# Designing an antibody against a DUF4926 domain protein

The target is a DUF4926 domain-containing protein from Bacteroidota.

Target sequence: MEALRVHDPMGLTAPLPEYNLRRGEIGVIVDIGPENQYLVEFVGKNGIPYAMPTIHINNLMKVFLQADLL

Starting antibody Fv, numbered sequentially along each chain: VH: EVQLVESGGGLVQPDGSLRLSCAVSGYSIRRGGVWNWIRQTPGKGLEWVASVSSLGYTYYNPSVKGRITISRDGSKNTFYLQMNSLRAEDTAVYYCAKRGLESGGLGGLVWGQGTLVTVSS VL: DIQLTQSPSSLSASVGDRVTITCRASKSLSSDSRNYLNWYQQKPGRAPKLLIYAASNLQSGVPSRFSGSGSGTHFTLTISSLQPEDFATYYCQQSLSPSYTFGQGTKVEIK

Predicted structure:
């Protein structure tokens, strides 16, 4: 919520059609930039990464995992 | 400031192997970022070769797939390019570079100084 | 792959000239009001140096005579008054895809 960190899982709150990413897609922060901007890596179900957009915090929602299993 | 220094270049015979190293200072490669190898030849200009993200996912240019492996060692803050079955077209200056939002904005790169790889008989 | 084509491939200019270089992309580099197009300067024997990121943002430490503009598939780099240290090769680069691609370069030479 407030202190986002590298490797936090994040959900998209709006689609990014150029990347074929829908609202609700989950990616992982791999870098943090100025002005609430985040580099987010999205990986397909086959384990192959397919998108790495820069996303403003207003279009991200922190995902909270009940079990901290990596 | 992030600094990147390449090493391991040199003269190698065709079908040989070579491992390049990129020593990183001023930023932990485990903390974040995307770590890249880019090469440059007079004929083909700048060509992206491979990347590895802080999560460990790897990305390869199709032109080098199967012959080239990117890897990292977080304890040494160093990432590598293993090149096998080298060909004349692999002759280039190899740069390591970081993609991240703290330097270079939306996917801009911070570059090392480069190391020359020459493949010749 | 996203192809980037620069124009011209080379040019000759005098100190004080206004120089414009274009970069055309095979698909739009714009997403969510952001342009995934960067510009680099490279002098012989040196690594590329970032000049402009996100099409129009000046990197820290870069002189204000450099500017960038454009969106979608068409982008420009402008040097408003060419200086002796600006004779170099200039590259555009897209970062929309994790598989980066670069333009072929534009060599700016002294006339």
């Amino acid at each position: 919520m407030e202190a986002l960190r590298v490797h936090d899982p994040m959900g998209l709150t709006a689609p990014l059609p150029e990347y074929n990413l829908r609202r609700g897609e989950i990616g992982v922060i791999v870098d943090i930039g100025p002005e609430n901007q985040y580099l987010v890596e999205f990986v397909g179900k086959n384990g192959i990464p397919y998108a790495m957009p820069t996303i403003h915090i207003n279009n991200l929602m922190k995902v909270f995992l009940q079990a901290d299993l990596l | 400031e992030v600094q990147l220094v390449e090493s391991g270049g040199g003269l190698v015979q065709p079908d040989g192997s070579l491992r390049l190293s990129c020593a990183v200072s001023g930023y932990s490669i485990r903390r974040g970022g995307v770590w890249n190898w880019i090469r440059q030849t007079p004929g083909k200009g700048l060509e992206w070769v491979a990347s590895v993200s802080s999560l460990g996912y790897t990305y390869y240019n199709p032109s080098v797939k199967g012959r080239i492996t990117i890897s990292r060692d977080g304890s040494k803050n160093t990432f590598y390019l293993q090149m096998n079955s080298l060909r004349a077209e692999d002759t280039a200056v190899y740069y390591c570079a970081k993609r991240g939002l703290e330097s270079g904005g939306l996917g801009g790169l911070v570059w090392g100084q480069g190391t020359l790889v020459t493949v010749s008989s | 792959d996203i192809q980037l084509t620069q124009s011209p491939s080379s040019l000759s200019a005098s100190v004080g000239d206004r120089v414009t270089i274009t970069c055309r992309a095979s698909k739009s580099l714009s997403s969510d009001s952001r342009n995934y197009l960067n510009w680099y300067q490279q002098k012989p024997g040196r690594a590329p140096k970032l000049l402009i990121y996100a099409a129009s943002n000046l990197q820290s430490g870069v002189p204000s005579r450099f500017s960038g503009s454009g969106s979608g598939t068409h982008f420009t780099l402008t040097i408003s008054s060419l200086q002796p240290e600006d004779f170099a090769t200039y590259y555009c680069q897209q970062s929309l895809s994790p598989s980066y691609t670069f333009g072929q370069g534009t060599k700016v030479e002294i006339k």

Every structure and binding outcome here is a prediction drawn from a modelled interface, not a measurement.

## CDR-H1, CDR-H3 and the light-chain loops

What does heavy G100K + light Y36F + light L96Y do to the starting design? Heavy G100 grazes target D31, light Y36 hydrogen-bonds to the target T54 backbone, and light L96 rests against target Y19, with a backbone hydrogen bond to it. The candidate ranks better and becomes the best design so far. Both hydrogen bonds disappear and heavy L101 loses some packing, while heavy S103 gains a hydrogen bond to target E35. The contacts do not readily explain the gain, though the lysine, which has no steady partner, may suit this acidic surface.

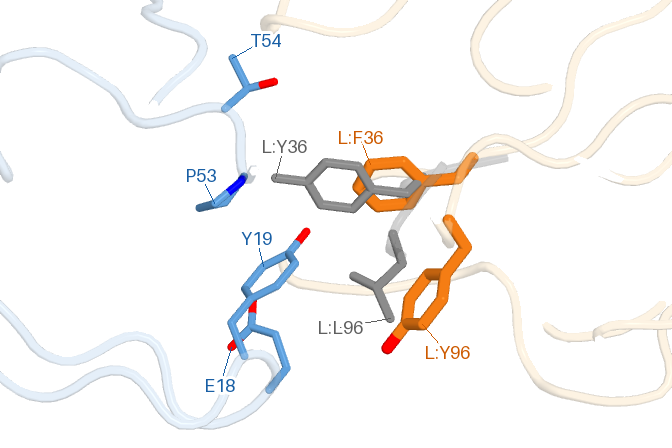
Light L96Y and Y36F near target E18, Y19 and T54, with old side chains gray, new ones orange and target residues blue. Each close-up shows one of several predicted models, with close polar atoms joined by dashes; the text counts only contacts that most of the models share.

How does heavy G32D + heavy S103G fare on this new background? Heavy G32 brushes target V6 and V30, and heavy S103 hydrogen-bonds to target E35. Predicted affinity is far lower, and the pair is dropped. The model cannot place the antibody reliably, so repulsion between the new aspartate and target D31 is only a guess.

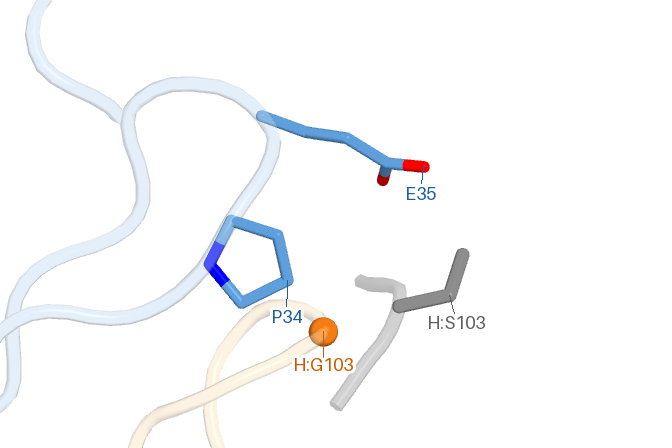
Heavy S103G, overlaid on the earlier pose, near target P34 and E35.

What about two alanines, heavy G33A + heavy S103A? Heavy G33 shares a backbone-to-backbone hydrogen bond with target V30, while heavy S103 bonds to target E35. This candidate ranks far worse and is set aside. No dependable binding arrangement emerges. Where two backbones come this close, even a methyl group may not fit, although the serine substitution could contribute.

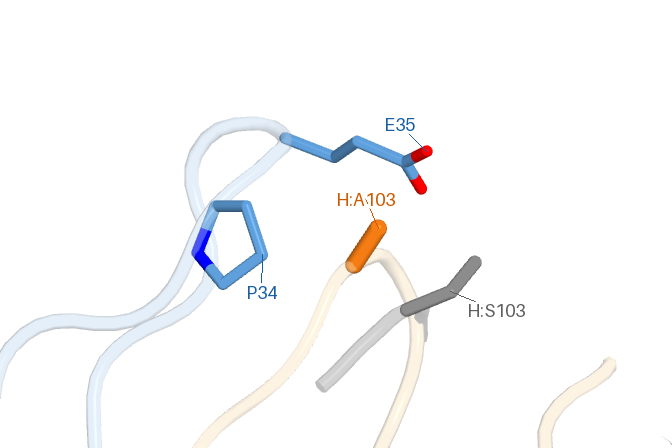
Heavy S103A beside target P34 and E35.

What follows from heavy G33R + heavy R99Y? The glycine holds the target V30 backbone, and heavy R99 lies against target L39. The pair is predicted to destabilize the complex greatly and is not kept. The resulting structure is uncertain, but a long arginine could plausibly push the backbones apart, and a rigid ring may fit poorly where a flexible chain lay.

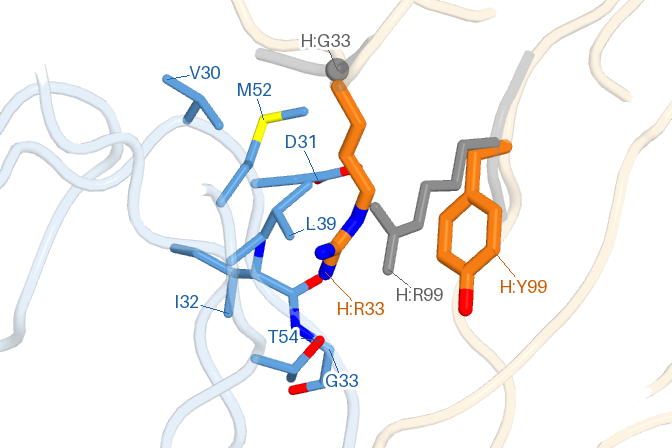
Heavy G33R and R99Y, overlaid on the earlier pose, near target V30, D31, L39 and M52.

How does heavy Y27N + heavy G33Q + heavy E102T compare? Heavy Y27 hydrogen-bonds to target D31, heavy G33 pairs with target V30, and heavy E102 skims target P34. By the model, the candidate is far less likely to bind, so it is discarded. With no trustworthy structure, the three effects cannot be separated, though loss of the glycine is again a suspect.

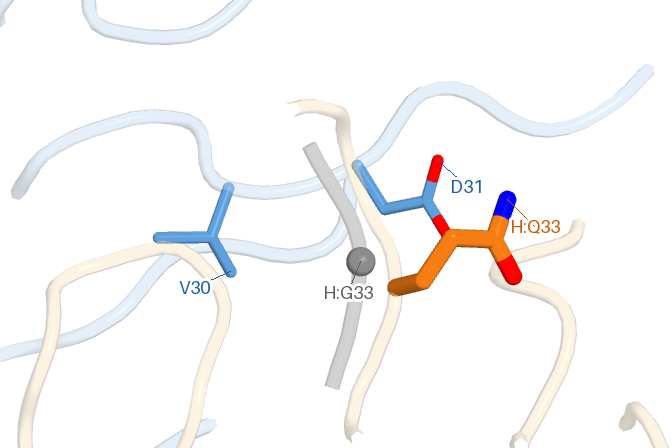
Heavy G33Q, overlaid on the earlier pose, beside target V30 and D31.

## CDR-H2 and the surrounding loops

What happens with heavy S54Y + light D32H + light R34S? Heavy S54 hydrogen-bonds to target H7 and the target V30 backbone, light D32 grazes target E18, and light R34 bonds to the target T54 backbone. The combination is computed to be strongly unfavorable and is left behind. The tyrosine leans on target V6, H7 and V30 without the serine's hydrogen bonds, heavy L55 loses its packing against target H7, and neither new light residue holds a contact. A bulky ring probably substitutes poorly for a small, closely bonded hydroxyl.

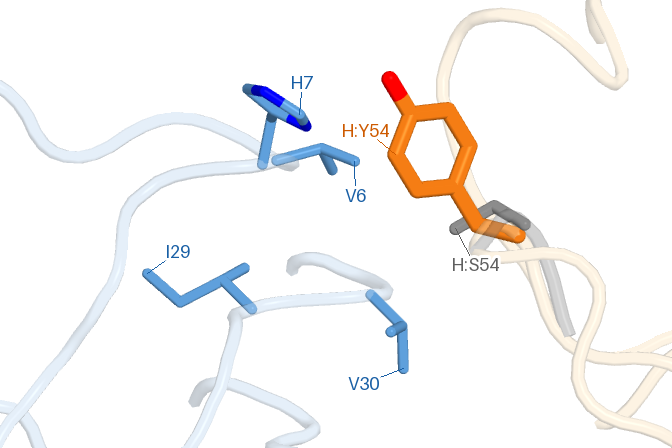
Heavy S54Y among target V6, H7, I29 and V30.

And heavy S54R + heavy G104I + light Y96F? Besides the serine at target H7 and V30, this alters heavy G104, whose backbone bonds to target E35, and light Y96, which just reaches target E18. It ranks far worse, and nothing carries forward. The model settles on no reliable placement. Arginine, like tyrosine, may be too large for the serine's site.

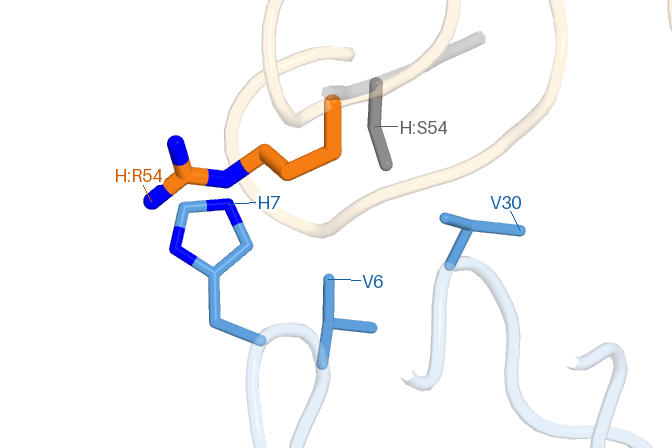
Heavy S54R near target V6, H7 and V30.

Where does heavy T58M + heavy R99D + heavy G104Y lead? Heavy T58 lightly touches target P49, heavy R99 sits against target L39, and heavy G104 bonds to target E35. Predicted affinity is much lower, so the best design so far stands. The binding geometry is unresolved, but turning a positive charge negative could be costly against an acidic target, and tyrosine may crowd the loop.

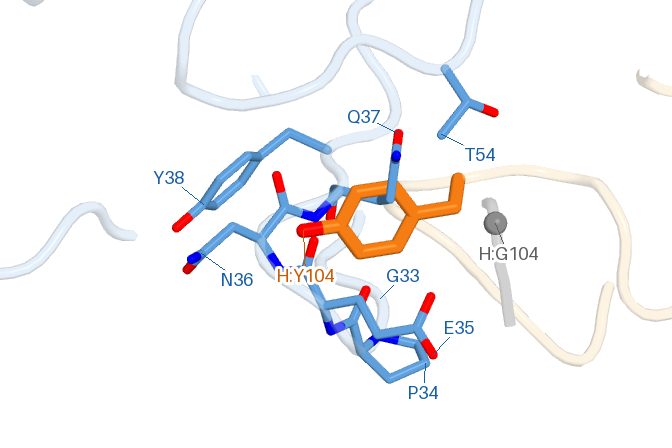
Heavy G104Y, overlaid on the earlier pose, near target P34, E35 and Q37.

## The target's V30–G33 stretch and its flanks

What is the effect of heavy G33D + heavy S103G? The original residues hydrogen-bond to target V30 and E35, respectively. The substitutions are computed to be highly unfavorable and are rejected. No credible complex is found. Aspartate would add bulk at the backbone contact and negative charge near target D31, and either could matter.

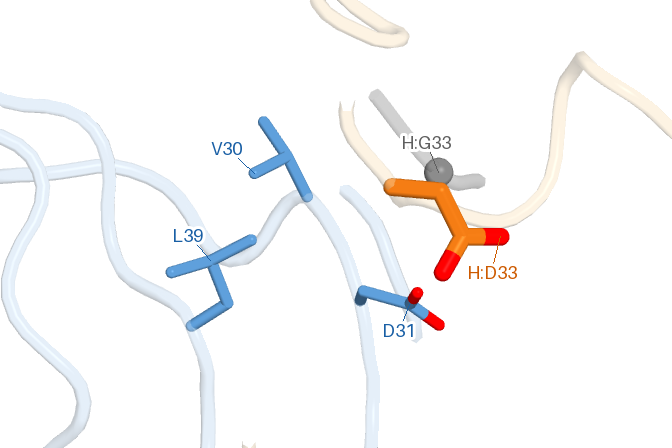
Heavy G33D, overlaid on the earlier pose, near target V30, D31 and L39.

How does the model treat heavy R31S + heavy L101M? Heavy R31 brushes target V6, and heavy L101 lies along target D31, I32 and G33. Predicted affinity is higher, and both substitutions join the best design so far. The serine keeps the faint contact, while methionine covers the same stretch and also reaches target L39. Heavy Y27 loses its hydrogen bond to target D31. The longer, unbranched methionine may fill this surface better, though its effect is not isolated.

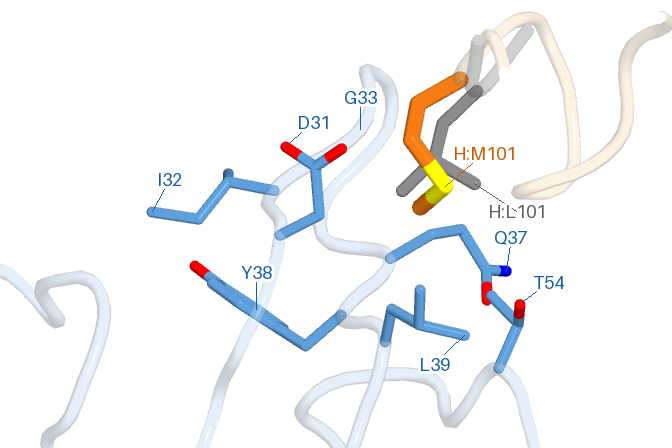
Heavy L101M among target D31, I32, G33 and L39.

What comes of heavy S54K + heavy Y57E? Heavy S54 bonds to target H7 and V30, and heavy Y57 covers target E41, V43, G47 and P49. The candidate is much less likely to bind, by the model, and is dropped. Its position on the target is uncertain. Lysine may crowd the serine's site, and glutamate would put a like charge beside target E41.

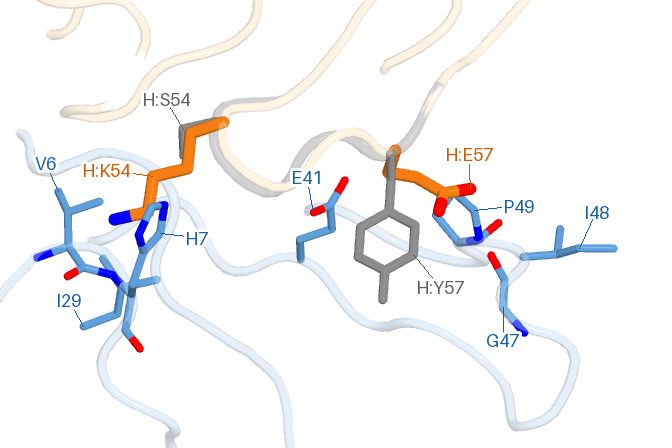
Heavy Y57E and S54K, overlaid on the earlier pose, near target H7, E41 and P49.

What about light R34L + light Y96F? Light R34 hydrogen-bonds to the target T54 backbone, and light Y96 makes glancing contact with target E18 and Y19. The pair is predicted to stabilize the complex and is carried forward. Phenylalanine settles against target E18 and Y19, with a backbone hydrogen bond to the latter, while leucine only grazes target Q37. Light F36 now meets target T54, and light P98 meets target M52. Closer light-chain packing seems to outweigh the lost hydrogen bonds to target T54 and E35 and the lost contact between heavy M101 and target I32.

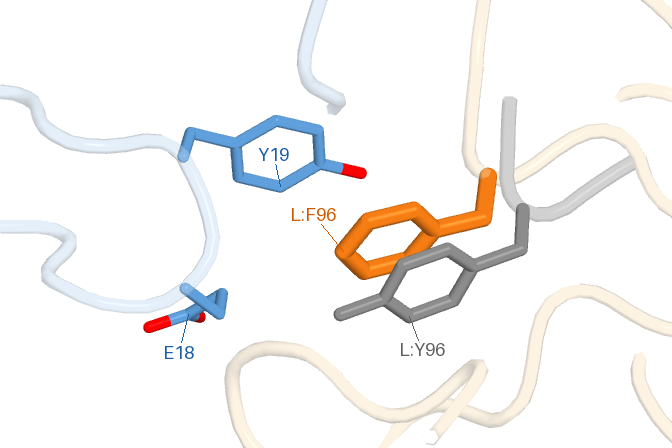
Light Y96F beside target E18 and Y19.

How does heavy G33R + heavy Y59K perform? Heavy G33 still pairs with target V30, and heavy Y59 hydrogen-bonds to target E41 while resting on target P49 and M52. The candidate ranks far worse and is not adopted. The model offers no firm structure. Lysine might suit target E41, but it gives up the aromatic ring, and arginine probably obstructs the backbone contact.

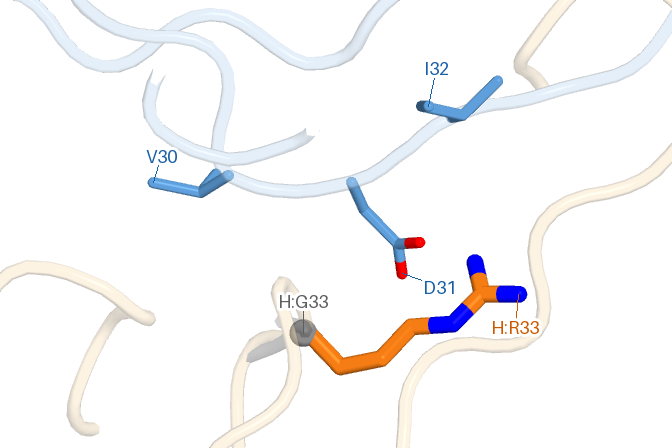
Heavy G33R, overlaid on the earlier pose, near target V30, D31 and I32.

## The target's strands and the light-chain rim

What does heavy L55Y + heavy R99K + light D32L bring? Heavy L55 nestles against target H7, V28 and V30, heavy R99 contacts target L39, and light D32 skims target E18, H56 and N59. Predicted affinity is lower, and the set is not retained. Tyrosine keeps target H7 and V28, adding a backbone hydrogen bond to the histidine, but loses target V30. Lysine still meets target L39, and the new leucine finds target L16. Heavy S54 and M101 also gain contacts, so the decline is hard to explain, though a poorer fit over target V30 may contribute.

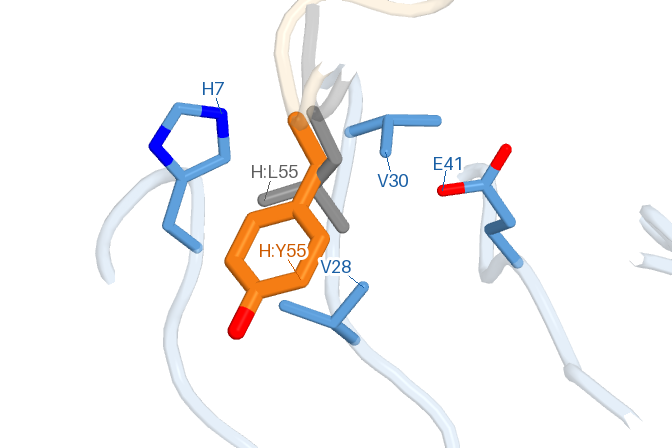
Heavy L55Y near target H7, V28, V30 and E41.

What results from heavy G33V + heavy T58L? The glycine bonds to the target V30 backbone, and the threonine grazes target P49. The pair is predicted to destabilize the complex severely and is discarded. Leucine keeps the faint contact, but valine merely brushes target V30 and D31. The backbone hydrogen bond is gone, as is the salt bridge from heavy K98 to target D31, supporting the idea that a side chain here holds the loop away.

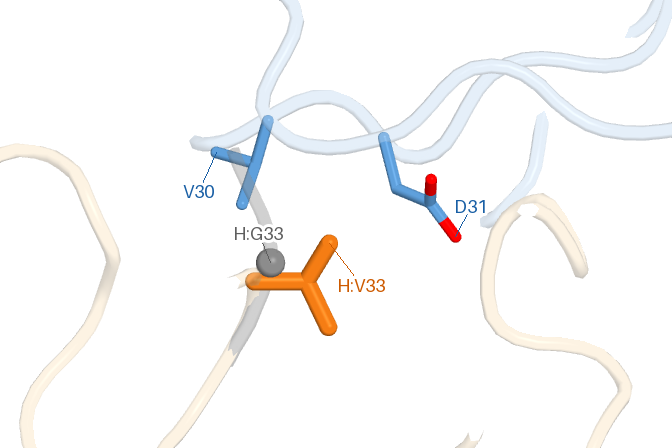
Heavy G33V beside target V30 and D31.

Where does heavy M101R + light F96L land? Heavy M101 lies across target D31, G33 and L39, and light F96 against target E18 and Y19. The result is computed to be very unfavorable, leaving the best design so far in place. Arginine only skirts target I32, G33 and P34, with no salt bridge to target D31. Leucine holds target Y19 but loses target E18. Reduced packing at these sites is the likely cost.

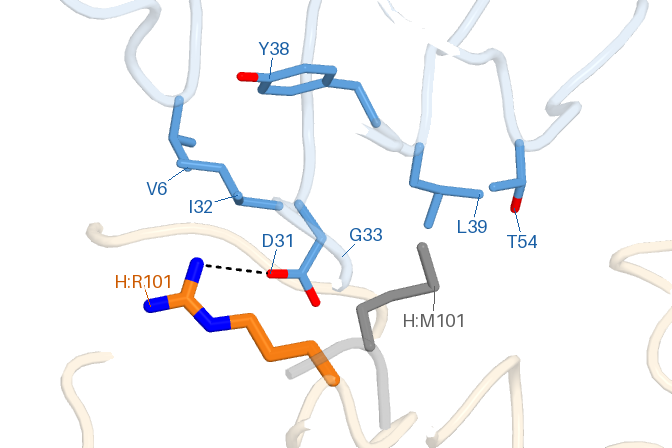
Heavy M101R near target D31, I32, G33 and L39.

How does heavy Y57H + light D32Q turn out? Heavy Y57 rests on target E41, V43 and P49, and light D32 lightly touches target E18, H56 and N59. Predicted affinity is about the same, and the pair is not taken up. Histidine preserves the packing and hydrogen-bonds to target E41. Glutamine contacts target L16 and I55 and bonds to target N59 and the backbone of target T54 and H56. These polar contacts may only repay the cost of displacing water.

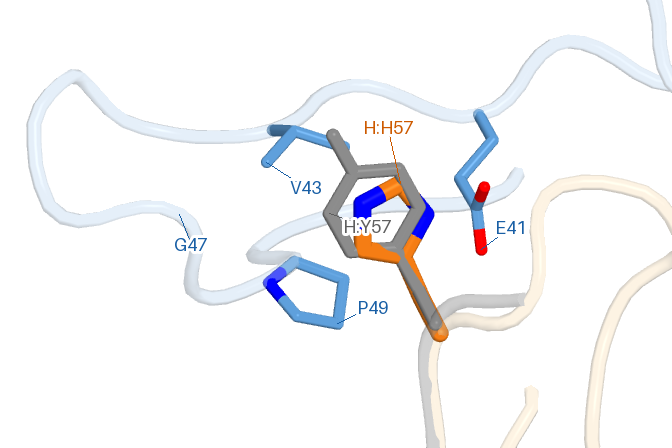
Heavy Y57H among target E41, V43, G47 and P49.

## The whole interface

The best design overall carries heavy R31S + G100K + L101M and light R34L + Y36F + L96F. It ranks far better than the start, and its interface is predicted with confidence.

Final sequence: VH: EVQLVESGGGLVQPDGSLRLSCAVSGYSIRSGGVWNWIRQTPGKGLEWVASVSSLGYTYYNPSVKGRITISRDGSKNTFYLQMNSLRAEDTAVYYCAKRKMESGGLGGLVWGQGTLVTVSS VL: DIQLTQSPSSLSASVGDRVTITCRASKSLSSDSLNFLNWYQQKPGRAPKLLIYAASNLQSGVPSRFSGSGSGTHFTLTISSLQPEDFATYYCQQSFSPSYTFGQGTKVEIK

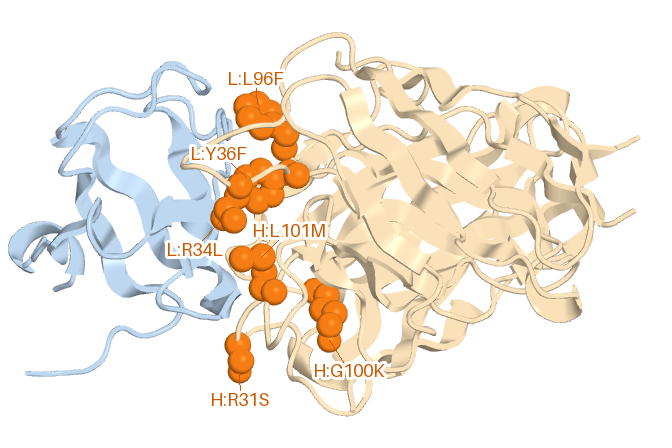
The final complex, with the target pale blue, the binder pale orange and side chains that differ from the start as orange spheres.

What does this target want from a binder? Because substitutions always come in groups here, lessons about single positions are inferences. The predictions most consistently favor glycine at heavy 33, against the target V30 backbone, and a small hydrogen-bonding serine at heavy 54, beside target H7. Every candidate that replaces either ranks far worse.

Around them, the favored design has heavy L55 over target V28 and V30, rings at heavy 57 and 59 against target P49, and hydroxyls from heavy S53 and Y59 bonded to target E41. Histidine appears tolerated at heavy 57. Heavy K98 supplies a positive charge for target D31, while the long, flexible heavy R99 and M101 reach target L39. On the light chain, the predictions favor phenylalanines at 36 and 96, against target T54 and Y19, with light S31 bonded to target E18.

The predictions argue against bulk at heavy 33 and 54 and, less certainly, against acidic residues in the heavy loops, large residues at heavy 104 and arginine at heavy 101. They favor close, uncrowded packing over simply adding hydrogen bonds at the rim.